Engineer: An arginine juts from a helix of our target, a BON domain-containing protein from Pirellulaceae, facing an antibody Fv.

The target is: MISSSMKDIRSRVVTALAASSNPRLRFIQVELDEEHENTVCLSGRVASFYQKQLAQELVRSIDSDVEVRNDLRVDDSTW

The starting Fv is: VH: QVQLVQSGAEVKKPGASVKVSCKAFGYTFTDSIIHWVRQAPGQGLEWVGWIIPHDGYTNYAQKFQGRVTMTRDTSISTAYMELSRLRSDDTAVYYCARDTPETLAFDIWGQGTMVTVSS VL: DIQMTQSPSSVSASVGDRVTIACRASESVDNYLNWYQQRPGKAPQLLIYAASTLQSGVPSRFSGSGSGTDFTLTINSLQPEDFATYYCQQSYTAPYTFGGGTKLEIK

The predicted pose of the binder on its target:
């Protein structure tokens, strides 16, 4: 079950990623975990572990009580 | 072959609306962002806005806020831009373009759709 | 909004010449600066992204440089197909603004 407060958090996370000073973060996909209440899932590809951590901290800055499943893949090529 | 194919030219009267389509080929539509850019005759390029096909999130230039609506249908890999309350200074070629994390640039452009607004 | 200013607005040059085009951002865009070529009646085409990286298939006579606010596109040994309009664009933050364009004409 996905609550209306969790849908609001997802929307705020998508907005924040799209507005980030790290422009590549706008491509991160944000989903809600249907099986785990209060959980936001991040997926997609980022260029560094730093970017992977930034995305996770961004979610925490929006709601510190939300669980984050960080499935971002780090591609350390020349992206 | 990666490409974006747009709908055909439109002639509209002031006050009408226009909806332009942009169909993606040769890549995973939901892995990119689609931007819309217009160019009035003899003028430069003007960014209209973007849509993230994965979740439908949009961002519009302030000038178009309230008149533009961007949507997509992921089942047919197609993005749409609708512009309402048209006026003569909306006459332009409207382009869709793909933005990717690899370039952070518009690496593939549609062929453009001419929209003419005249009384 | 980040304003992008290109100079010159037009350049008259001959085949074989070297041409430089300047682009200035009103605030730092780091290296998120792109260059496009537009031939008459055609859609723009990406030449350079990340200030200096050539897009696949773009001839090596094109090069880009700069970071922050000041950027340059250089075309070495102009060819007949290079006579077009060139635009810079920042992709740092929305709205993703373009420069006013530089029309490169045959002399």
């Amino acid at each position: 079950m996905i609550s209306s407060s969790m849908k609001d958090i997802r929307s705020r996370v998508v907005t924040a990623l799209a507005a980030s000073s790290n422009p590549r973060l706008r491509f991160i996909q944000v989903e809600l975990d249907e099986e785990h209440e209060n959980t936001v899932c991040l997926s997609g590809r980022v260029a560094s572990f730093y970017q992977k951590q930034l995305a996770q901290e961004l979610v925490r800055s929006i709601d510190s009580d939300v669980e984050v499943r960080n499935d971002l893949r780090v591609d350390d090529s020349t992206w | 072959q990666v490409q974006l194919v747009q709908s055909g030219a439109e002639v509209k009267k002031p006050g009408a609306s226009v909806k332009v389509s942009c169909k993606a080929f040769g890549y995973t539509f939901t892995d990119s962002i689609i931007h819309w850019v217009r160019q009035a005759p003899g003028q430069g390029l003007e960014w209209v806005g973007w849509i993230i096909p994965h979740d439908g999130y949009t961002n519009y230039a302030q000038k178009f806020q309230g008149r533009v609506t961007m949507t997509r249908d992921t089942s047919i890999s197609t993005a749409y831009m609708e512009l309402s309350r048209l006026r003569s200074d909306d006459t332009a070629v409207y382009y869709c373009a793909r933005d990717t994390p690899e370039t952070l640039a518009f690496d593939i452009w549609g062929q453009g759709t001419m929209v003419t607004v005249s009384s | 909004d980040i304003q992008m200013t290109q100079s010159p607005s037009s350049v008259s040059a001959s085949v074989g010449d070297r041409v430089t085009i300047a682009c200035r951002a009103s605030e730092s865009v780091d290296n998120y600066l792109n260059w496009y070529q537009q031939r008459p009646g055609k859609a723009p085409q990406l030449l350079i992204y990340a200030a200096s990286t050539l897009q696949s298939g773009v001839p090596s006579r094109f090069s880009g440089s700069g970071s922050g606010t000041d950027f340059t596109l250089t075309i070495n040994s102009l060819q007949p197909e290079d006579f077009a309009t060139y635009y810079c664009q920042q992709s740092y933050t929305a709205p993703y603004t373009f420069g006013g364009g530089t029309k490169l004409e045959i002399k």

Analyst: That arginine is R26. Our binding verdicts rest on modelled interfaces, so structures and outcomes alike are computed, not measured. HC and LC mark the antibody's heavy and light chains, and unprefixed residues are the target's. Numbering runs sequentially along each chain.

Engineer: HC D99, in CDR-H3, forms a salt bridge with R26 and rests against F27. What does HC D99L do?

Analyst: It is predicted to destabilize the complex. No reliable pose emerges, but leucine cannot pair with arginine's charge, which is the likely cost.

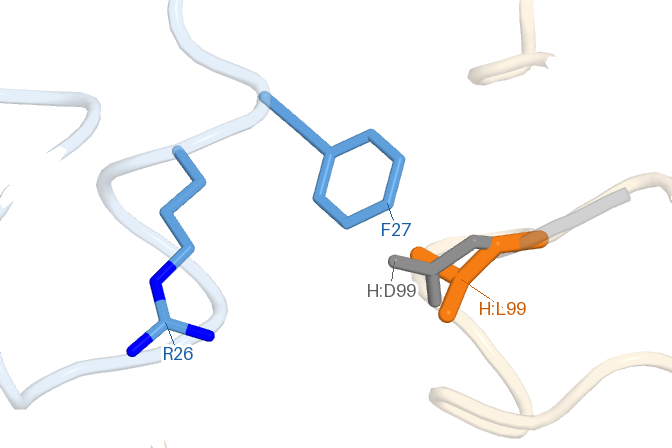
HC D99L beside R26 and F27, with the old side chain gray, the new one orange and target residues blue. Here and below, any dashes link polar atoms that lie close in one sampled model; the text goes by what most predictions agree on, which may be fewer bonds.

Engineer: HC T100 grazes F27, and LC S91 grazes P23 and R26. What about HC T100F + LC S91W?

Analyst: Against the start, the pair is computed to be strongly unfavorable, with no dependable pose. The rings may crowd the interface, though neither can be blamed individually.

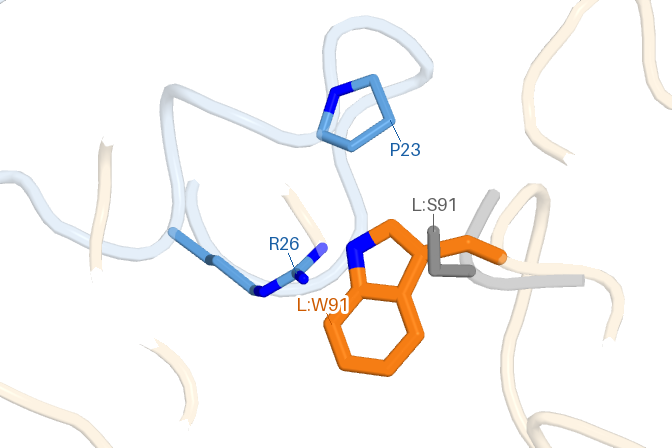
LC S91W, overlaid on the earlier pose, near P23 and R26.

Engineer: And HC D99W, back at the salt bridge?

Analyst: It is predicted to destabilize the complex greatly. Its placement is uncertain, but it probably adds crowding to the loss of charge.

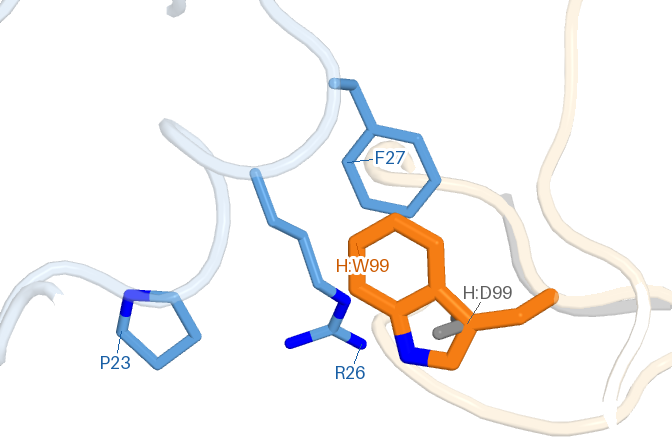
HC D99W, overlaid on the earlier pose, near P23, R26 and F27.

Engineer: HC D55, in CDR-H2, brushes R10 and V14. How does HC D55W fare?

Analyst: This mutant is computed to be unfavorable. Its contacts are unresolved; tryptophan may be too large for this edge of the site.

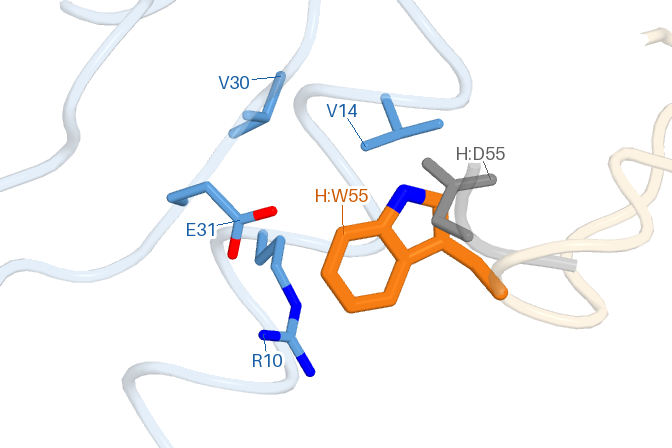
HC D55W with R10, V14, V30 and E31.

Engineer: HC I33, in CDR-H1, lies against R26 and F27. What about HC I33V?

Analyst: The substitution is predicted to destabilize the complex. Without a trustworthy pose, I can only infer that valine, one carbon smaller, fills the space less well.

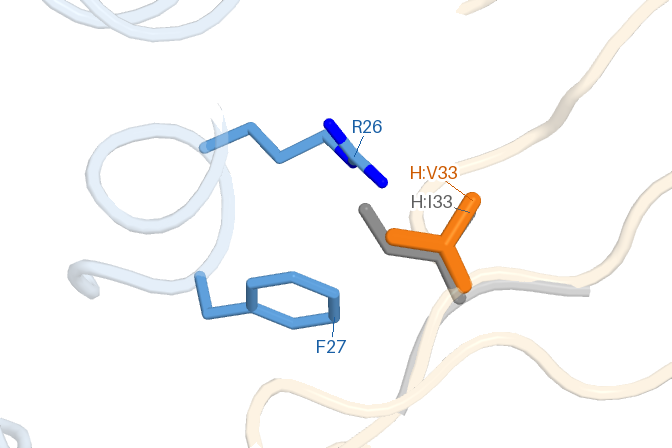
HC I33V beside R26 and F27.

Engineer: HC P101, in CDR-H3, contacts R24 and F27. What happens with HC P101L?

Analyst: It is computed to be highly unfavorable, and no clear binding mode appears. Leucine's shape may fit this part of the loop poorly.

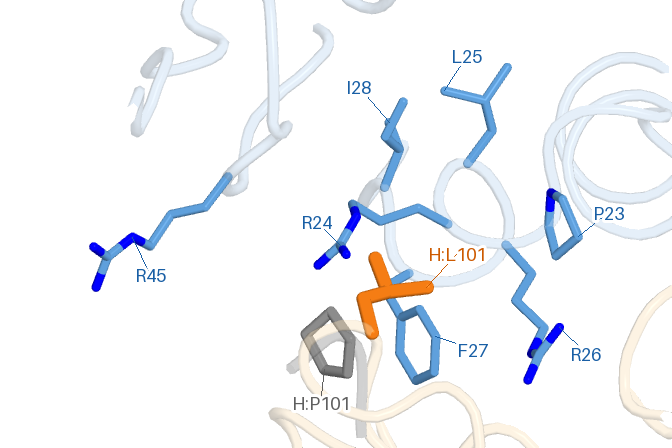
HC P101L, overlaid on the earlier pose, with P23 through I28 and R45.

Engineer: HC E102 has no steady target contact, while LC S91 skims P23 and R26. And HC E102I + LC S91I?

Analyst: Together they are predicted to destabilize the complex. No firm pose explains why, and their effects cannot be separated.

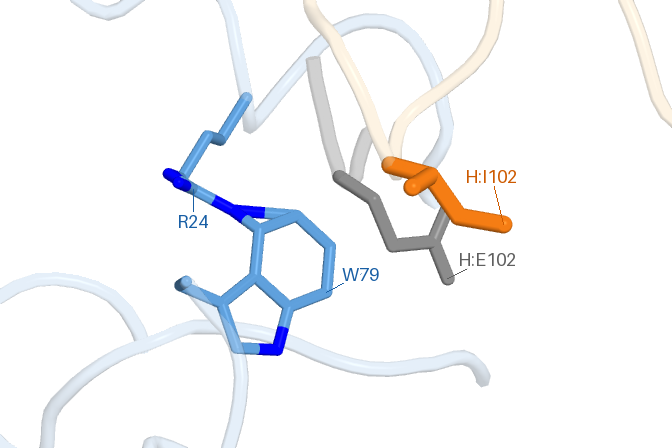
HC E102I near R24 and W79.

Engineer: HC S32, in CDR-H1, only just reaches F27. What does HC S32R give?

Analyst: A mutant computed to be very unfavorable, with no settled pose. A long cation may be hard to accommodate beside this arginine-rich surface.

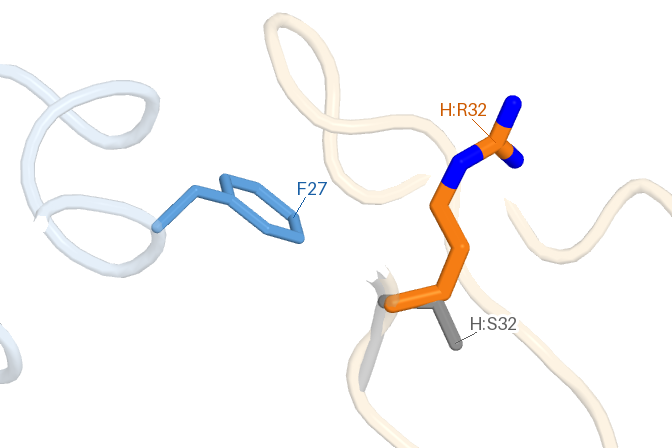
HC S32R, overlaid on the earlier pose, near F27.

Engineer: How about HC I33F, where isoleucine meets R26 and F27?

Analyst: That is predicted to destabilize the complex. The geometry is uncertain, but with both smaller and larger side chains losing, the space seems to match isoleucine.

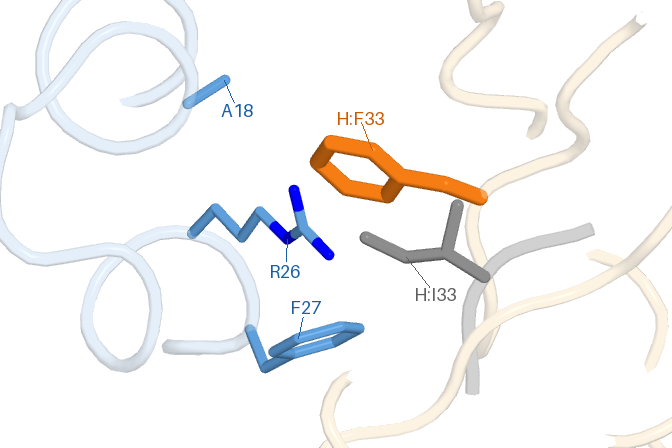
HC I33F with A18, R26 and F27.

Engineer: And HC P101I, replacing the proline against R24 and F27?

Analyst: It is computed to be about neutral, so the start remains the best design so far. Isoleucine keeps both contacts and reaches R45, which gains a salt bridge with HC E102. However, HC L104 leaves P23 and LC Y92 leaves S21, so gains and losses may cancel. Branching near the backbone might explain why isoleucine fares better than leucine.

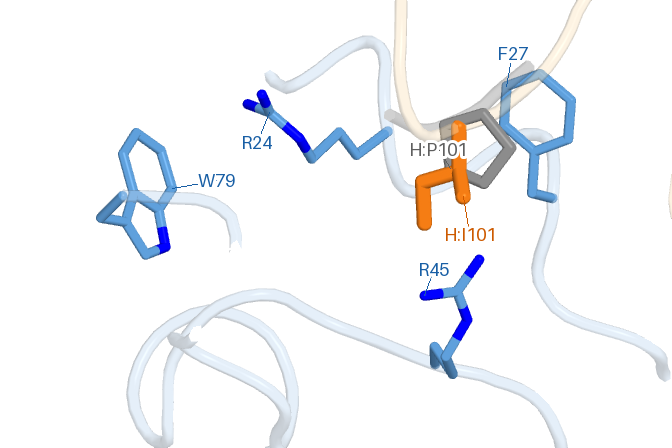
HC P101I with R24, F27, R45 and W79.

Engineer: LC Y96, in CDR-L3, lightly touches R26. What about LC Y96F?

Analyst: It is predicted to stabilize the complex greatly and becomes the best design so far. Phenylalanine still only grazes R26. Elsewhere, the HC T30 backbone gains a hydrogen bond to Q29, HC D55 settles against V14, and LC Y92 loses S21. Removing the hydroxyl may avoid burying an unsatisfied polar group, but the local contacts don't explain so large a gain.

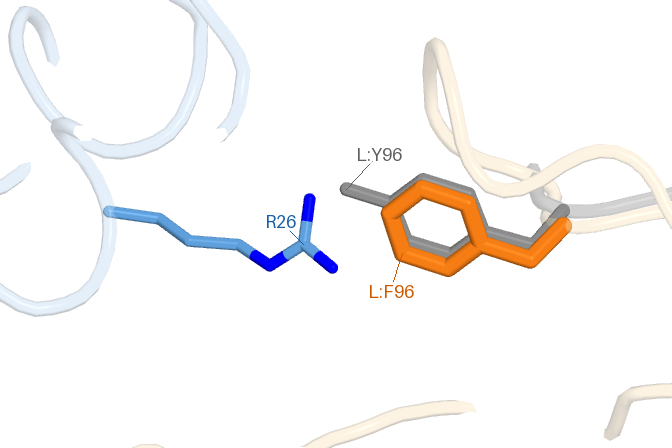
LC Y96F beside R26.

Engineer: On that background, what does HC D99E do where aspartate meets R26 and F27?

Analyst: The substitution is computed to be favorable and is carried forward. Glutamate keeps both the salt bridge and the packing. Its extra methylene probably lets the charge reach R26 more comfortably.

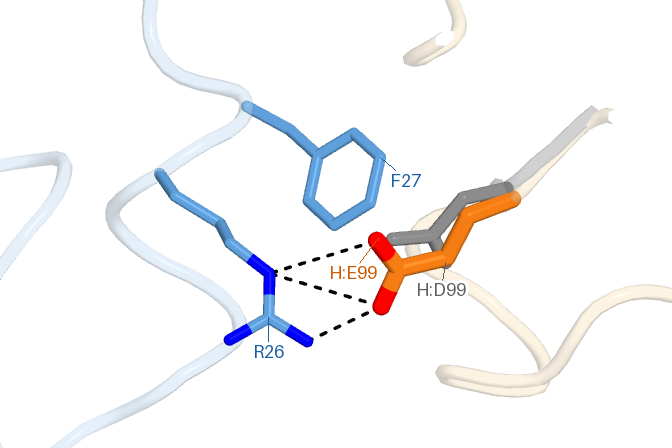
HC D99E beside R26 and F27.

Engineer: The backbone of LC S91 now hydrogen-bonds to R26. What about LC S91R?

Analyst: Relative to the best design so far, it is predicted to destabilize the complex severely. No convincing pose forms. Bulk and positive charge beside R26 are plausible causes, and both earlier pairs that enlarge this serine also lose.

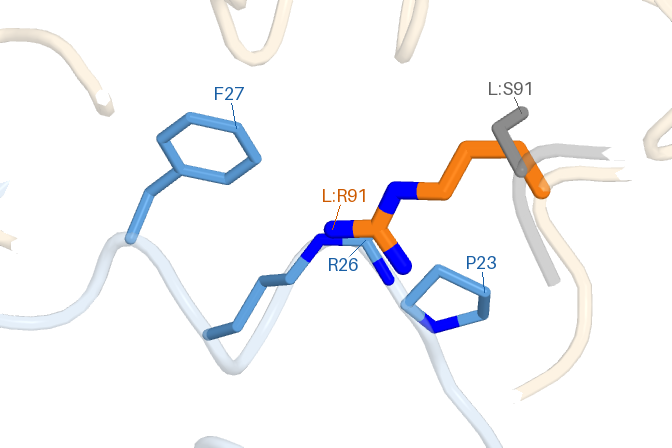
LC S91R, overlaid on the earlier pose, near P23, R26 and F27.

Engineer: HC Y57, in CDR-H2, now lies across V14, T15 and A18. How does HC Y57F compare?

Analyst: It is computed to be unfavorable. The ring keeps V14 and T15 but loses A18, suggesting that the hydroxyl helps seat it along this helix.

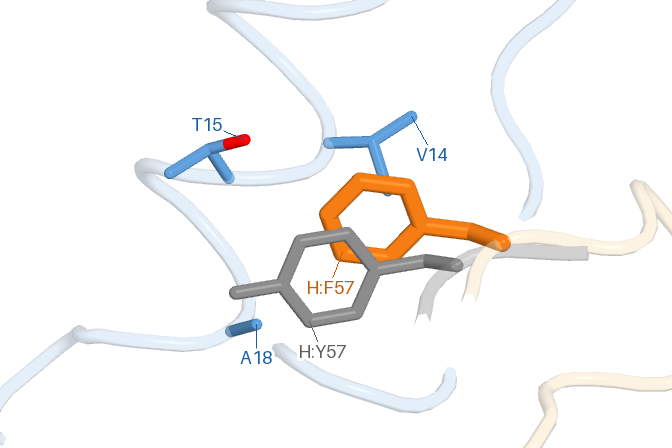
HC Y57F with V14, T15 and A18.

Engineer: HC I33 still touches R26 and F27. What does HC I33V do in this background?

Analyst: Here it is predicted to destabilize the complex strongly. Valine retains only F27, LC S91 loses its bond to R26, and HC L104 replaces HC P101 against R24. A new salt bridge from HC D55 to R10 and relief of the like-charge approach between HC E102 and D75 apparently cannot compensate. Isoleucine may hold R26 in place for its other partners.

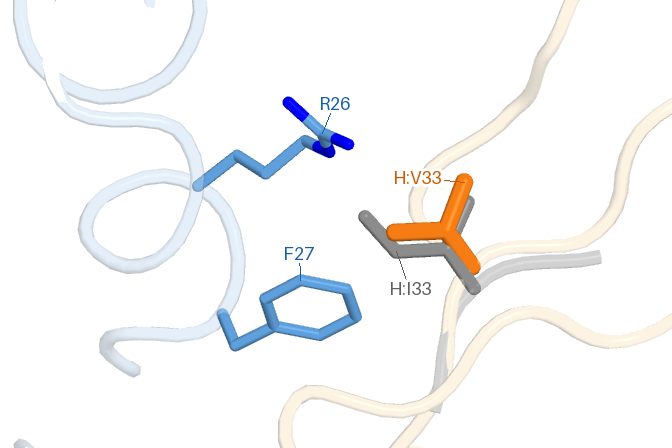
HC I33V with R26 and F27.

Engineer: And HC I33V + HC E99D, changing two residues that each contact R26 and F27?

Analyst: That mutant is computed to be strongly unfavorable. The salt bridge survives, but valine loses R26 and aspartate loses F27. R26 also loses its bond to LC S91 and the packing it now has with LC F96. Shortening both side chains probably loosens the pocket.

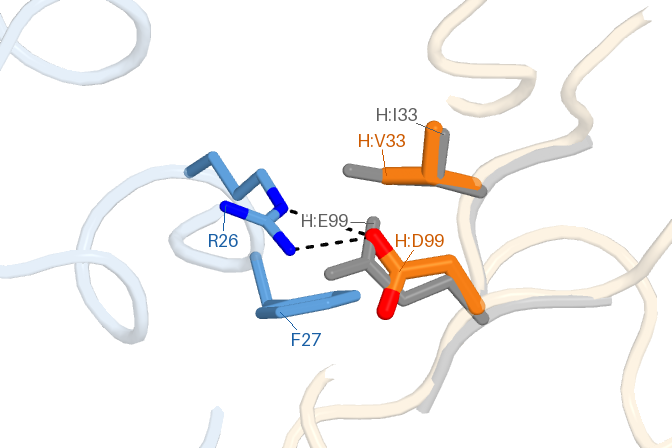
HC I33V + HC E99D beside R26 and F27.

Engineer: HC D55 rests on V14, while LC Y92 skims S21, P23 and R26. What about HC D55A + LC Y92L?

Analyst: The pair is predicted to stabilize the complex and becomes the best design so far. Alanine keeps V14, while leucine presses against P23 and hydrogen-bonds to R26 through its backbone. HC H54 trades its E31 contacts for hydrogen bonds with R10 and the V30 backbone, and HC E102 no longer sits close to D75. Smaller nonpolar side chains may let both loops settle, but neither substitution can take the credit alone.

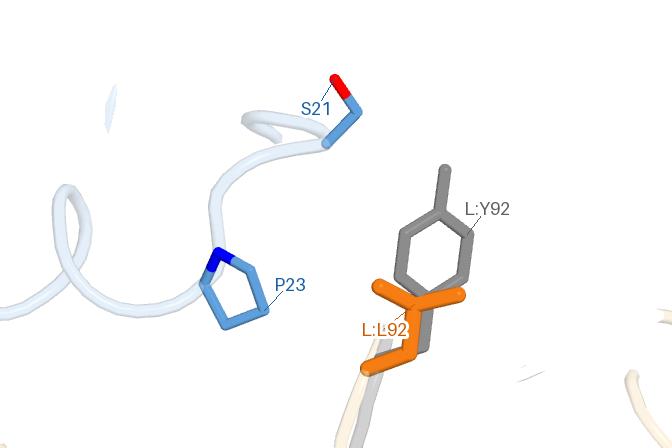
LC Y92L near S21 and P23.

Engineer: HC I52, in CDR-H2, makes glancing contact with A18 and R26. What does HC I52Y do?

Analyst: It is computed to be highly unfavorable. Tyrosine lies against F27 and Q29, hydrogen-bonding to Q29 and the F27 backbone, and HC H54 also bonds to Q29. Yet HC T30 and HC D31 lose their bonds to Q29, and HC H54 loses its bond to R10. The ring seems to gain its contacts by disrupting an existing network.

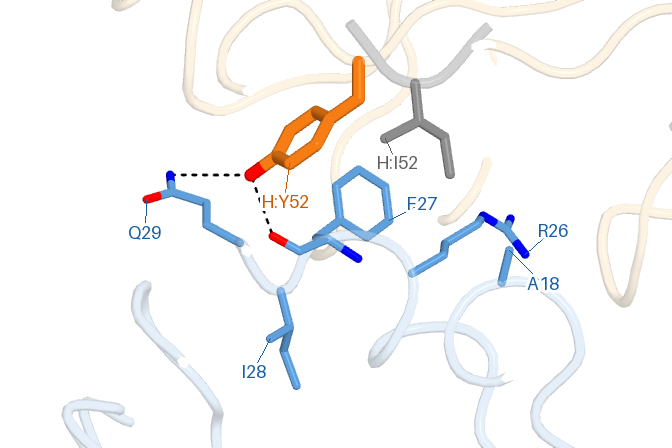
HC I52Y with A18 and R26 through Q29.

Engineer: Which design is best overall?

Analyst: The one carrying HC D55A + HC D99E + LC Y92L + LC Y96F, computed to be far more favorable than the start.

Its sequence is: VH: QVQLVQSGAEVKKPGASVKVSCKAFGYTFTDSIIHWVRQAPGQGLEWVGWIIPHAGYTNYAQKFQGRVTMTRDTSISTAYMELSRLRSDDTAVYYCARETPETLAFDIWGQGTMVTVSS VL: DIQMTQSPSSVSASVGDRVTIACRASESVDNYLNWYQQRPGKAPQLLIYAASTLQSGVPSRFSGSGSGTDFTLTINSLQPEDFATYYCQQSLTAPFTFGGGTKLEIK

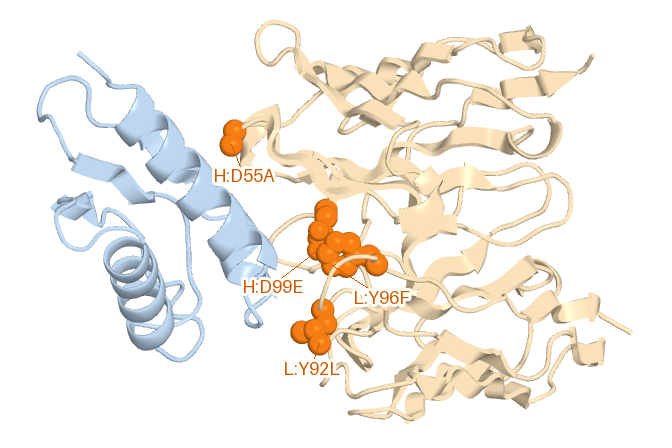
The whole final complex, with the target pale blue, the binder pale orange and side chains that differ from the start as orange spheres.

Engineer: What does this target want from a binder?

Analyst: The predictions favor a snug pocket around R26 and F27. That means an acid at HC 99, preferably glutamate, isoleucine at HC 33, phenylalanine at LC 96 and a small serine at LC 91. HC W50 lines the pocket too, though it is never varied.

Around that core, they favor tyrosine at HC 57 along the V14 helix, proline or isoleucine at HC 101, and, as a pair, alanine at HC 55 with leucine at LC 92. HC L104 and LC Y32 cover P23, HC E102 pairs with R45, and HC T30 and HC D31 hydrogen-bond to Q29.

They argue against removing the charge at HC 99, resizing HC 33, putting leucine at HC 101, or adding bulk at HC 32, HC 52, HC 55 or LC 91. On this surface, a light contact need not mean there is room to fill.